# Mutating a nanobody against a bacterial plasmid stabilization protein

The target was a bacterial plasmid stabilization protein.

Target sequence: MTYQLQFTDIALANLKKYPVKDQSLILGKTEQLADQPLQKSNVKRLVDFDVSYRLRAGNYRIFFERDDTLKIIDIIDILPRDRAYQRNR

Starting nanobody sequence: QVQLQESGGGLVQAGGSLRLSCAASGSTSNIKMMGWYRQAPGKQRELLASIFSLNIILYADSVKDRFTISRDNAKNTVYLQINSLKPEDTAVYYCNSVTLDDDDDVYEYWGQGTQVTVSS

Co-folded model of the target and the binder:
């Protein structure tokens, strides 16, 4: 079952800064997530955080929300792991 | 393995247009990105445009108003339409592909390049 992916402007702006091989890994993992959103794979539910989920892609963390009624995955931000939990709102 | 073959280069007058093609063959099901680079003599290779399997398209700021990347999935081919050509666009243009395998290993593949020469 395939969910619709959407990306915030901040997520895309950050993605553009990363090397092409990293962009390809990141977007490949979001594609896999959208194709199999209920299958656990590098996904962690975050507690006491302003975004509900993170997906691991190598040295990057992909923060997202999931709406199972509308079948949407909203990619909120994409950050290197060493800056991933220091987010500005 | 992925093999890439560019075509469509040549000599063109300033203000003209060309459409470059890059046909992919081999193990194409793992391709997550195809893109176009160029390299002028004595310069570093420069990324121009990328198209991803999700149809996300990214352009370098320097070319986003003049260049358009597109894809024909039936032919495993990506195109670069290059318009309003200037002498400074003279370069070898390279097609690039990135694959992602089941172990999350990322591999790059390159074509041999096609020359674009823009005369004033």
């Amino acid at each position: 079952m395939t969910y619709q992916l959407q990306f915030t402007d901040i997520a895309l702006a950050n993605l553009k800064k990363y090397p092409v091989k990293d962009q390809s890994l990141i977007l490949g993992k979001t594609e896999q997530l959208a194709d199999q959103p209920l299958q656990k794979s590098n996904v962690k539910r975050l507690v006491d955080f302003d975004v509900s989920y993170r997906l691991r892609a190598g040295n990057y963390r992909i923060f997202f929300e999931r709406d199972d009624t509308l079948k949407i995955i909203d990619i909120i931000d994409i950050l290197p792991r060493d800056r991933a939990y220091q987010r500005n709102r | 393995q992925v093999q890439l073959q560019e075509s469509g280069g040549g000599l063109v007058q300033a203000g003209g247009s060309l459409r470059l093609s890059c046909a992919a063959s081999g193990s194409t099901s793992n391709i997550k990105m195809m893109g176009w680079y160029r390299q002028a003599p004595g310069k570093q290779r420069e990324l121009l445009a990328s198209i991803f399997s999700l149809n996300i398209i990214l352009y370098a700021d320097s070319v986003k108003d003049r260049f358009t990347i597109s894809r024909d999935n039936a032919k495993n081919t990506v195109y670069l339409q290059i318009n309003s050509l200037k002498p400074e666009d003279t370069a070898v243009y390279y097609c690039n592909s990135v694959t992602l395998d089941d172990d999350d290993d990322v591999y790059e593949y390159w074509g041999q390049g096609t020359q674009v020469t823009v005369s004033s």

Nothing here was measured: every structure and every effect on binding is a prediction.

## S53T

The predicted outcome of S53T, in the nanobody's CDR2 (numbering is sequential along each chain), was a loss of affinity. Threonine kept serine's hydrogen bond to target E31, and binder D104 gained contact with target L25. These contacts did not explain the loss, and the starting design remained the running best.

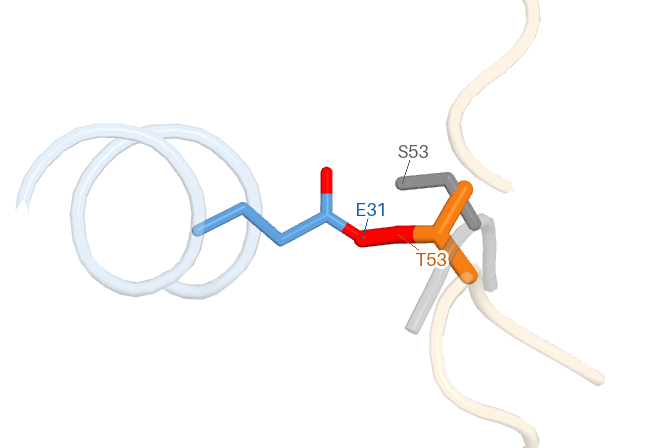
S53T beside target E31, with the old side chain in gray, the new one in orange and target residues in blue. Each close-up shows one of several predicted models, with close polar atoms joined by dashes; the text goes by what most predictions agree on, which may be fewer bonds.

## F52S

The F52S variant, also in CDR2, was predicted to be detrimental. Phenylalanine had packed against Q23, S24 and L27 on a target helix, whereas with serine the complex could not be modelled reliably. Removing the ring probably took away an important nonpolar surface.

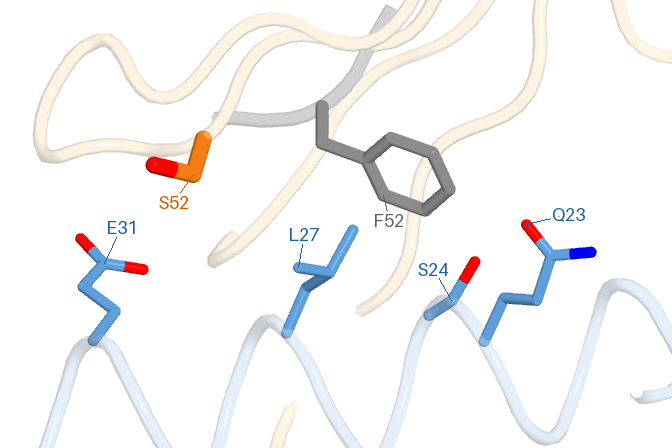
F52S with target Q23, S24, L27 and E31.

## L58F

L58F, in CDR2, made predicted binding much stronger. Leucine had touched only target K16, but phenylalanine reached L15 and Q23 as well, and binder K32 gained contact with target G28. The broader ring probably covered surface that leucine left open, including the nonpolar stem of the lysine. This variant became the running best.

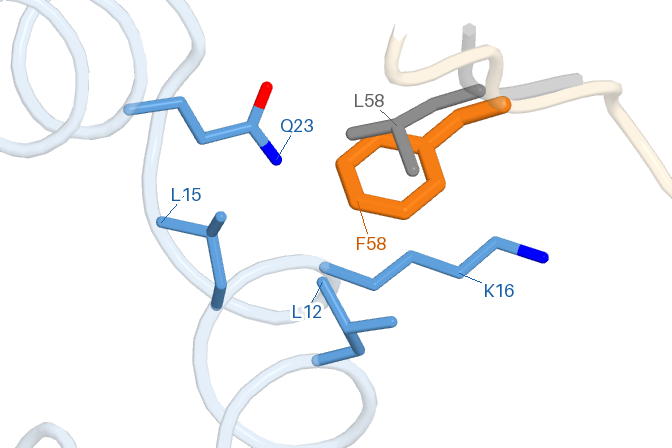
L58F with target L12, L15, K16 and Q23.

## L54V

For L54V, in CDR2, the prediction was a gain of affinity. In the running best, leucine touched target L5, F7, L27 and E31, and valine kept all but F7. The shorter side chain may have fitted more comfortably between the target's strand and helix, although the contacts alone did not show why. L54V joined L58F in the running best.

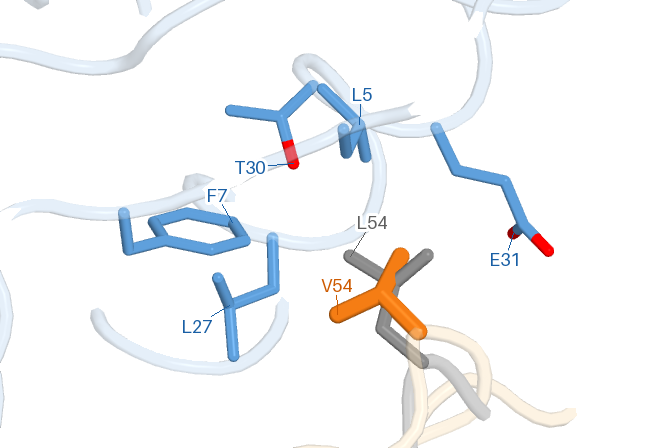
L54V with target L5, F7, L27, T30 and E31.

## F52H

The F52H variant was modelled as detrimental and was not kept. Histidine still touched target Q23 and L27 and added a hydrogen bond to Q23, but lost S24. That bond apparently did not compensate for a smaller, more polar ring.

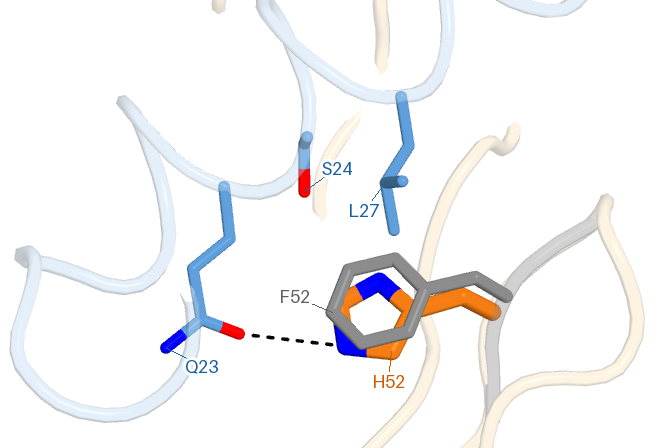
F52H with target Q23, S24 and L27.

## S53G, I56F and D104S

Together, S53G and I56F in CDR2 and D104S in CDR3 made predicted binding much weaker. The original residues had supplied, respectively, a hydrogen bond to target E31, packing against target F7, L12 and L27, and a salt bridge to target K29. The variant had no dependable binding arrangement, and no single mutation could be blamed.

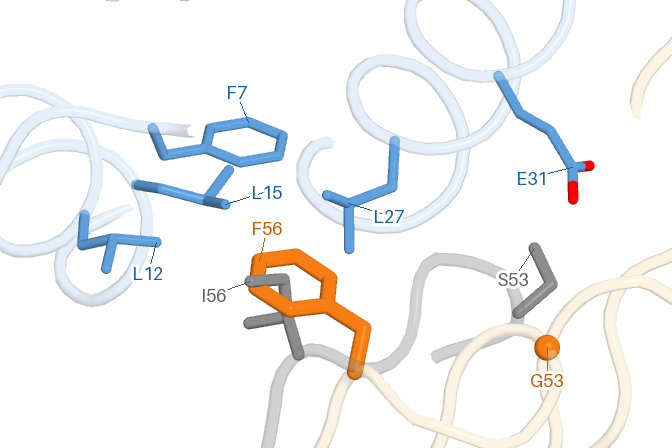
I56F and S53G with target F7, L12, L15, L27 and E31.

## M33I, F52W and L100G

Combining M33I in CDR1, F52W in CDR2 and L100G in CDR3 gave a large predicted loss of affinity, and the nanobody shifted on the target. Where methionine had touched only target V20, isoleucine also met Q23, S24 and L27. Tryptophan kept target L27 but exchanged Q23 and S24 for L15 and K16. Glycine replaced leucine's packing on target L25 and G28 with a backbone hydrogen bond to S24.

Binder I56 also lost target F7 and L27. The new contacts apparently could not make up for the old arrangement, but the three effects could not be separated.

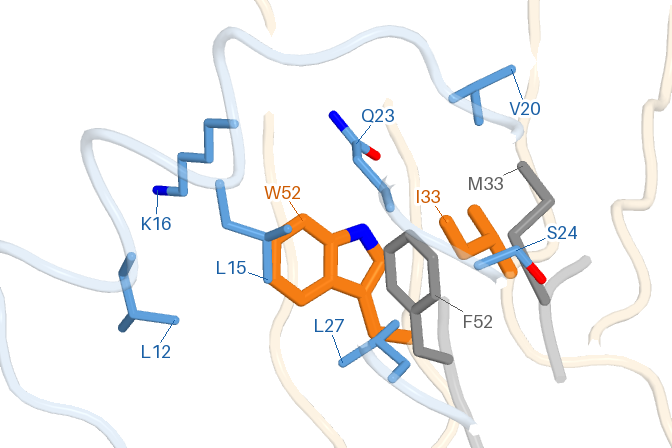
F52W and M33I with target L12, L15, K16, V20, Q23, S24 and L27.

## V54E, F58L and D104S

The variant carrying V54E, F58L and D104S was predicted to be highly detrimental, and its placement on the target was uncertain. It put a negative charge where valine had met target L5, L27 and E31, undid the helpful L58F, and removed the salt bridge to target K29. Any of these could have contributed.

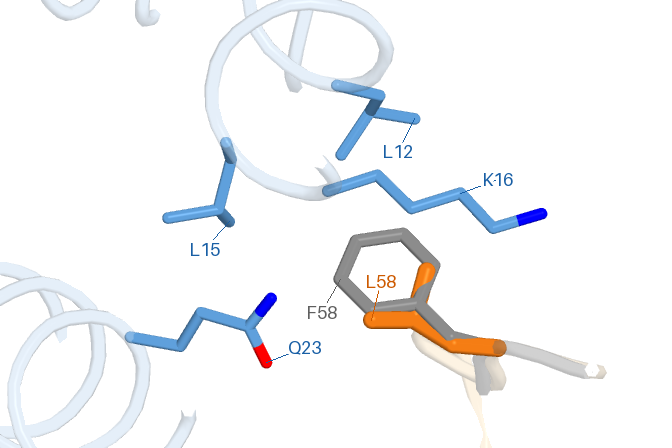
F58L, with the variant laid onto the earlier design's pose, beside target L12, L15, K16 and Q23.

## M33A

M33A made essentially no difference to predicted binding, so methionine stayed. Alanine gave up target V20 and only grazed S24, while binder F52 lost contact with S24. Methionine's packing therefore seemed to contribute little.

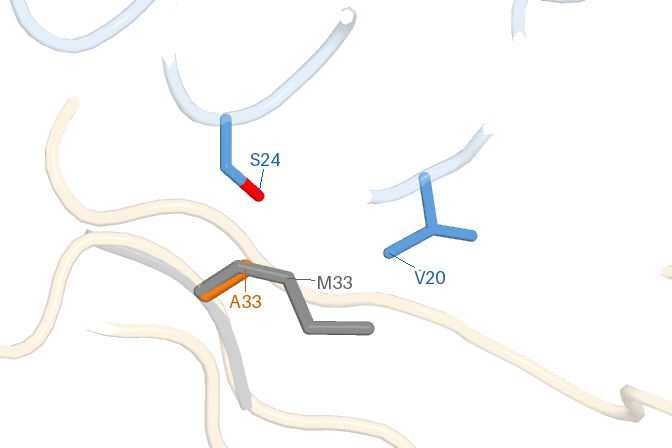
M33A with target V20 and S24.

## F52Y

The predicted outcome of F52Y was a large loss of affinity. Tyrosine kept target L27 but left Q23 and S24 to touch and hydrogen-bond with E31. Binder S53 lost its own bond to E31, and binder V54 lost target L5 and L27. One added hydroxyl seemed to have redirected the ring at its neighbors' expense.

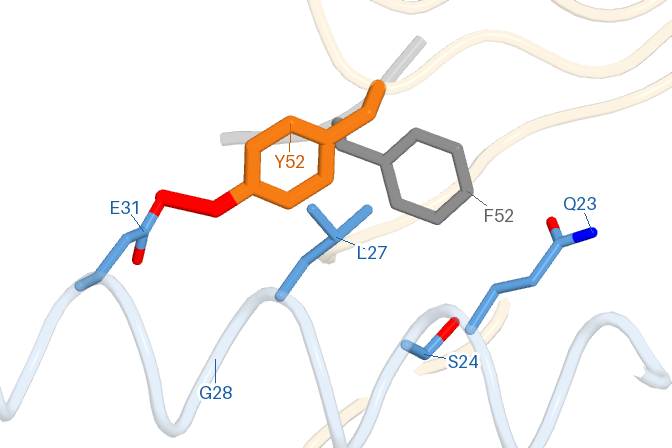
F52Y with target Q23, S24, L27, G28 and E31.

## S53L

The S53L variant was modelled as strongly detrimental. Serine had hydrogen-bonded to target E31, which leucine only brushed, and a new contact between binder D104 and target L25 did not rescue the variant. A purely nonpolar side chain probably left the carboxylate short of a partner.

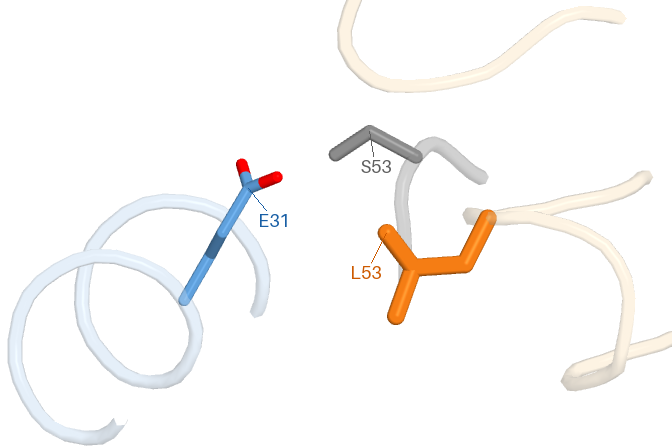
S53L beside target E31.

## F52W

On its own, F52W made predicted binding weaker. Tryptophan retained target Q23, S24 and L27 and added V20. Other contacts appeared too, but binder K32, V98 and L100 lost target G28, S24 and L25, respectively. The larger ring may have disturbed the surrounding fit: touching more residues at one position did not guarantee a better interface.

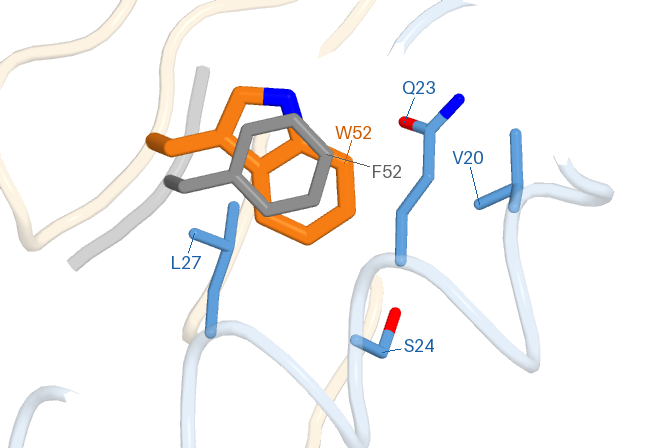
F52W with target V20, Q23, S24 and L27.

## S53K

For S53K, the prediction was no real change in affinity, and serine was retained. Lysine replaced the hydrogen bond to target E31 with packing and a salt bridge. Set beside S53L, this suggested that a long side chain was tolerated if it offered E31 a polar partner.

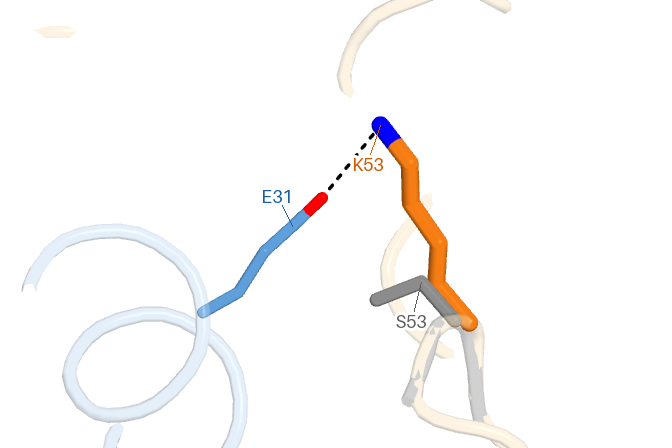
S53K beside target E31.

## M33V

The M33V variant was predicted to be very detrimental. Valine kept target V20 and added S24, but binder F52, I56 and F58 lost target S24, L27 and Q23, respectively, despite some new contacts elsewhere. Since alanine had been tolerated, smaller size was an unlikely cause. Branching next to the backbone may have disturbed the packing, an idea also consistent with the variant containing M33I.

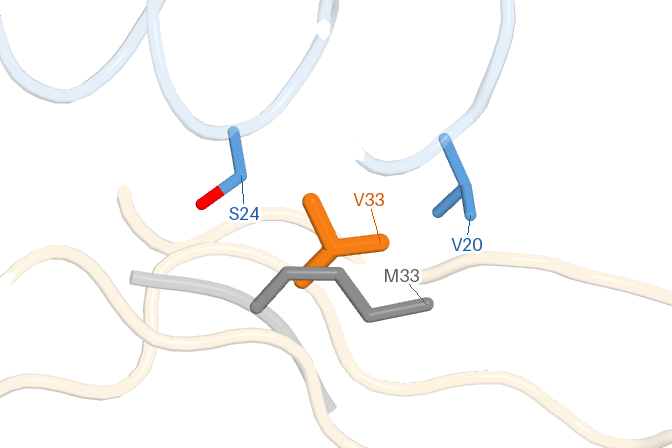
M33V with target V20 and S24.

## F58S

F58S made predicted binding much weaker. Phenylalanine had covered target L15, K16 and Q23, while serine scarcely reached K16. Binder F52 also lost target Q23 and S24, and binder S53 lost its bond to target E31, although binder K32 and M33 gained contacts. The ring at 58 thus appeared to help hold the rest of CDR2 in place.

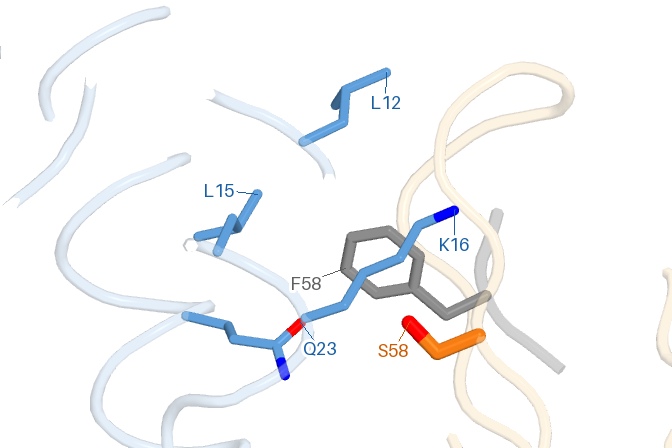
F58S with target L12, L15, K16 and Q23.

## S53T, N55G and D105N

Combining S53T and N55G in CDR2 with D105N in CDR3 gave a predicted gain of affinity. Threonine preserved the hydrogen bond to target E31, and neither 55 nor 105 touched the target consistently, before or after. Glycine may have eased a loop turn, or removing a negative charge may have helped, but the contacts offered no explanation.

S53T alone had been unfavorable in the starting design, so its effect here was unknown. All three mutations entered the running best.

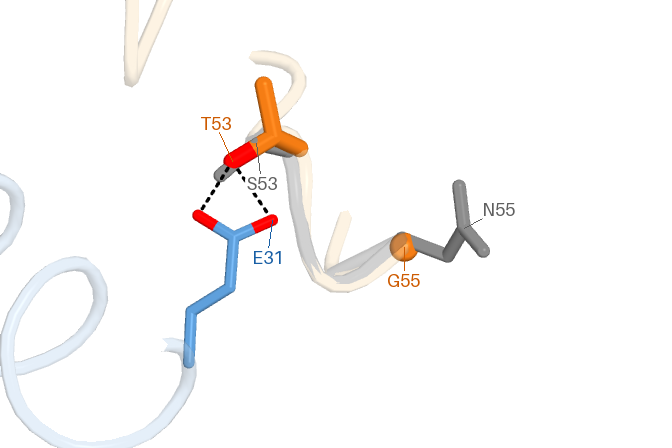
S53T and N55G near target E31.

## K32I

The K32I variant, in CDR1, was modelled as inconsequential, and lysine stayed. Isoleucine kept target G28, lost the salt bridge to E31 and gained S24. Either the new packing offset the loss or the bridge had been worth little.

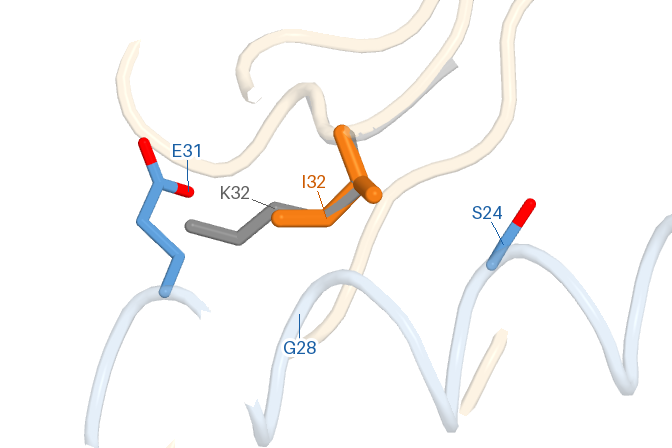
K32I with target S24, G28 and E31.

## The final design

The best design overall carried S53T, L54V, N55G, L58F and D105N. It was predicted to bind much more strongly than the starting nanobody, through a confidently modelled interface.

Final sequence: QVQLQESGGGLVQAGGSLRLSCAASGSTSNIKMMGWYRQAPGKQRELLASIFTVGIIFYADSVKDRFTISRDNAKNTVYLQINSLKPEDTAVYYCNSVTLDDDDNVYEYWGQGTQVTVSS

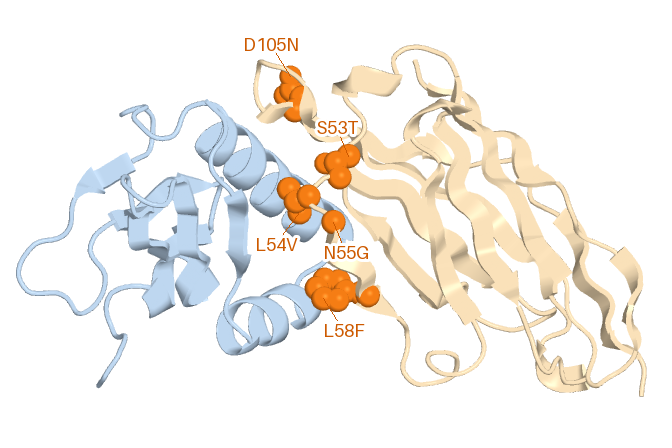
The whole final complex, with the target in pale blue, the binder in pale orange and side chains that differ from the start as orange spheres.

## What this target wants from a binder

The predictions favored an interface carried by CDR2. They preferred phenylalanine at binder position 52, against target Q23, S24 and L27, and again at 58, against L15, K16 and Q23. A compact valine suited 54, beside target L5, L27 and E31. Position 53 favored a polar partner for target E31, with threonine's value uncertain outside the final combination.

The final model also placed binder I56 against target F7, L12 and L27, and bonded the backbone of binder Y59 to target K16. In CDR3, V98, L100 and V106 covered target K21, S24, L25 and G28, while D104 paired with target K29. None of these binder residues was tested alone. In CDR1, the K32 salt bridge and the M33 packing each appeared dispensable.

The predictions argued against serine, histidine, tyrosine or tryptophan at 52, a smaller side chain at 58, leucine at 53 and valine at 33. Above all, they favored preserving the nonpolar fit of CDR2 over adding contacts that displaced it.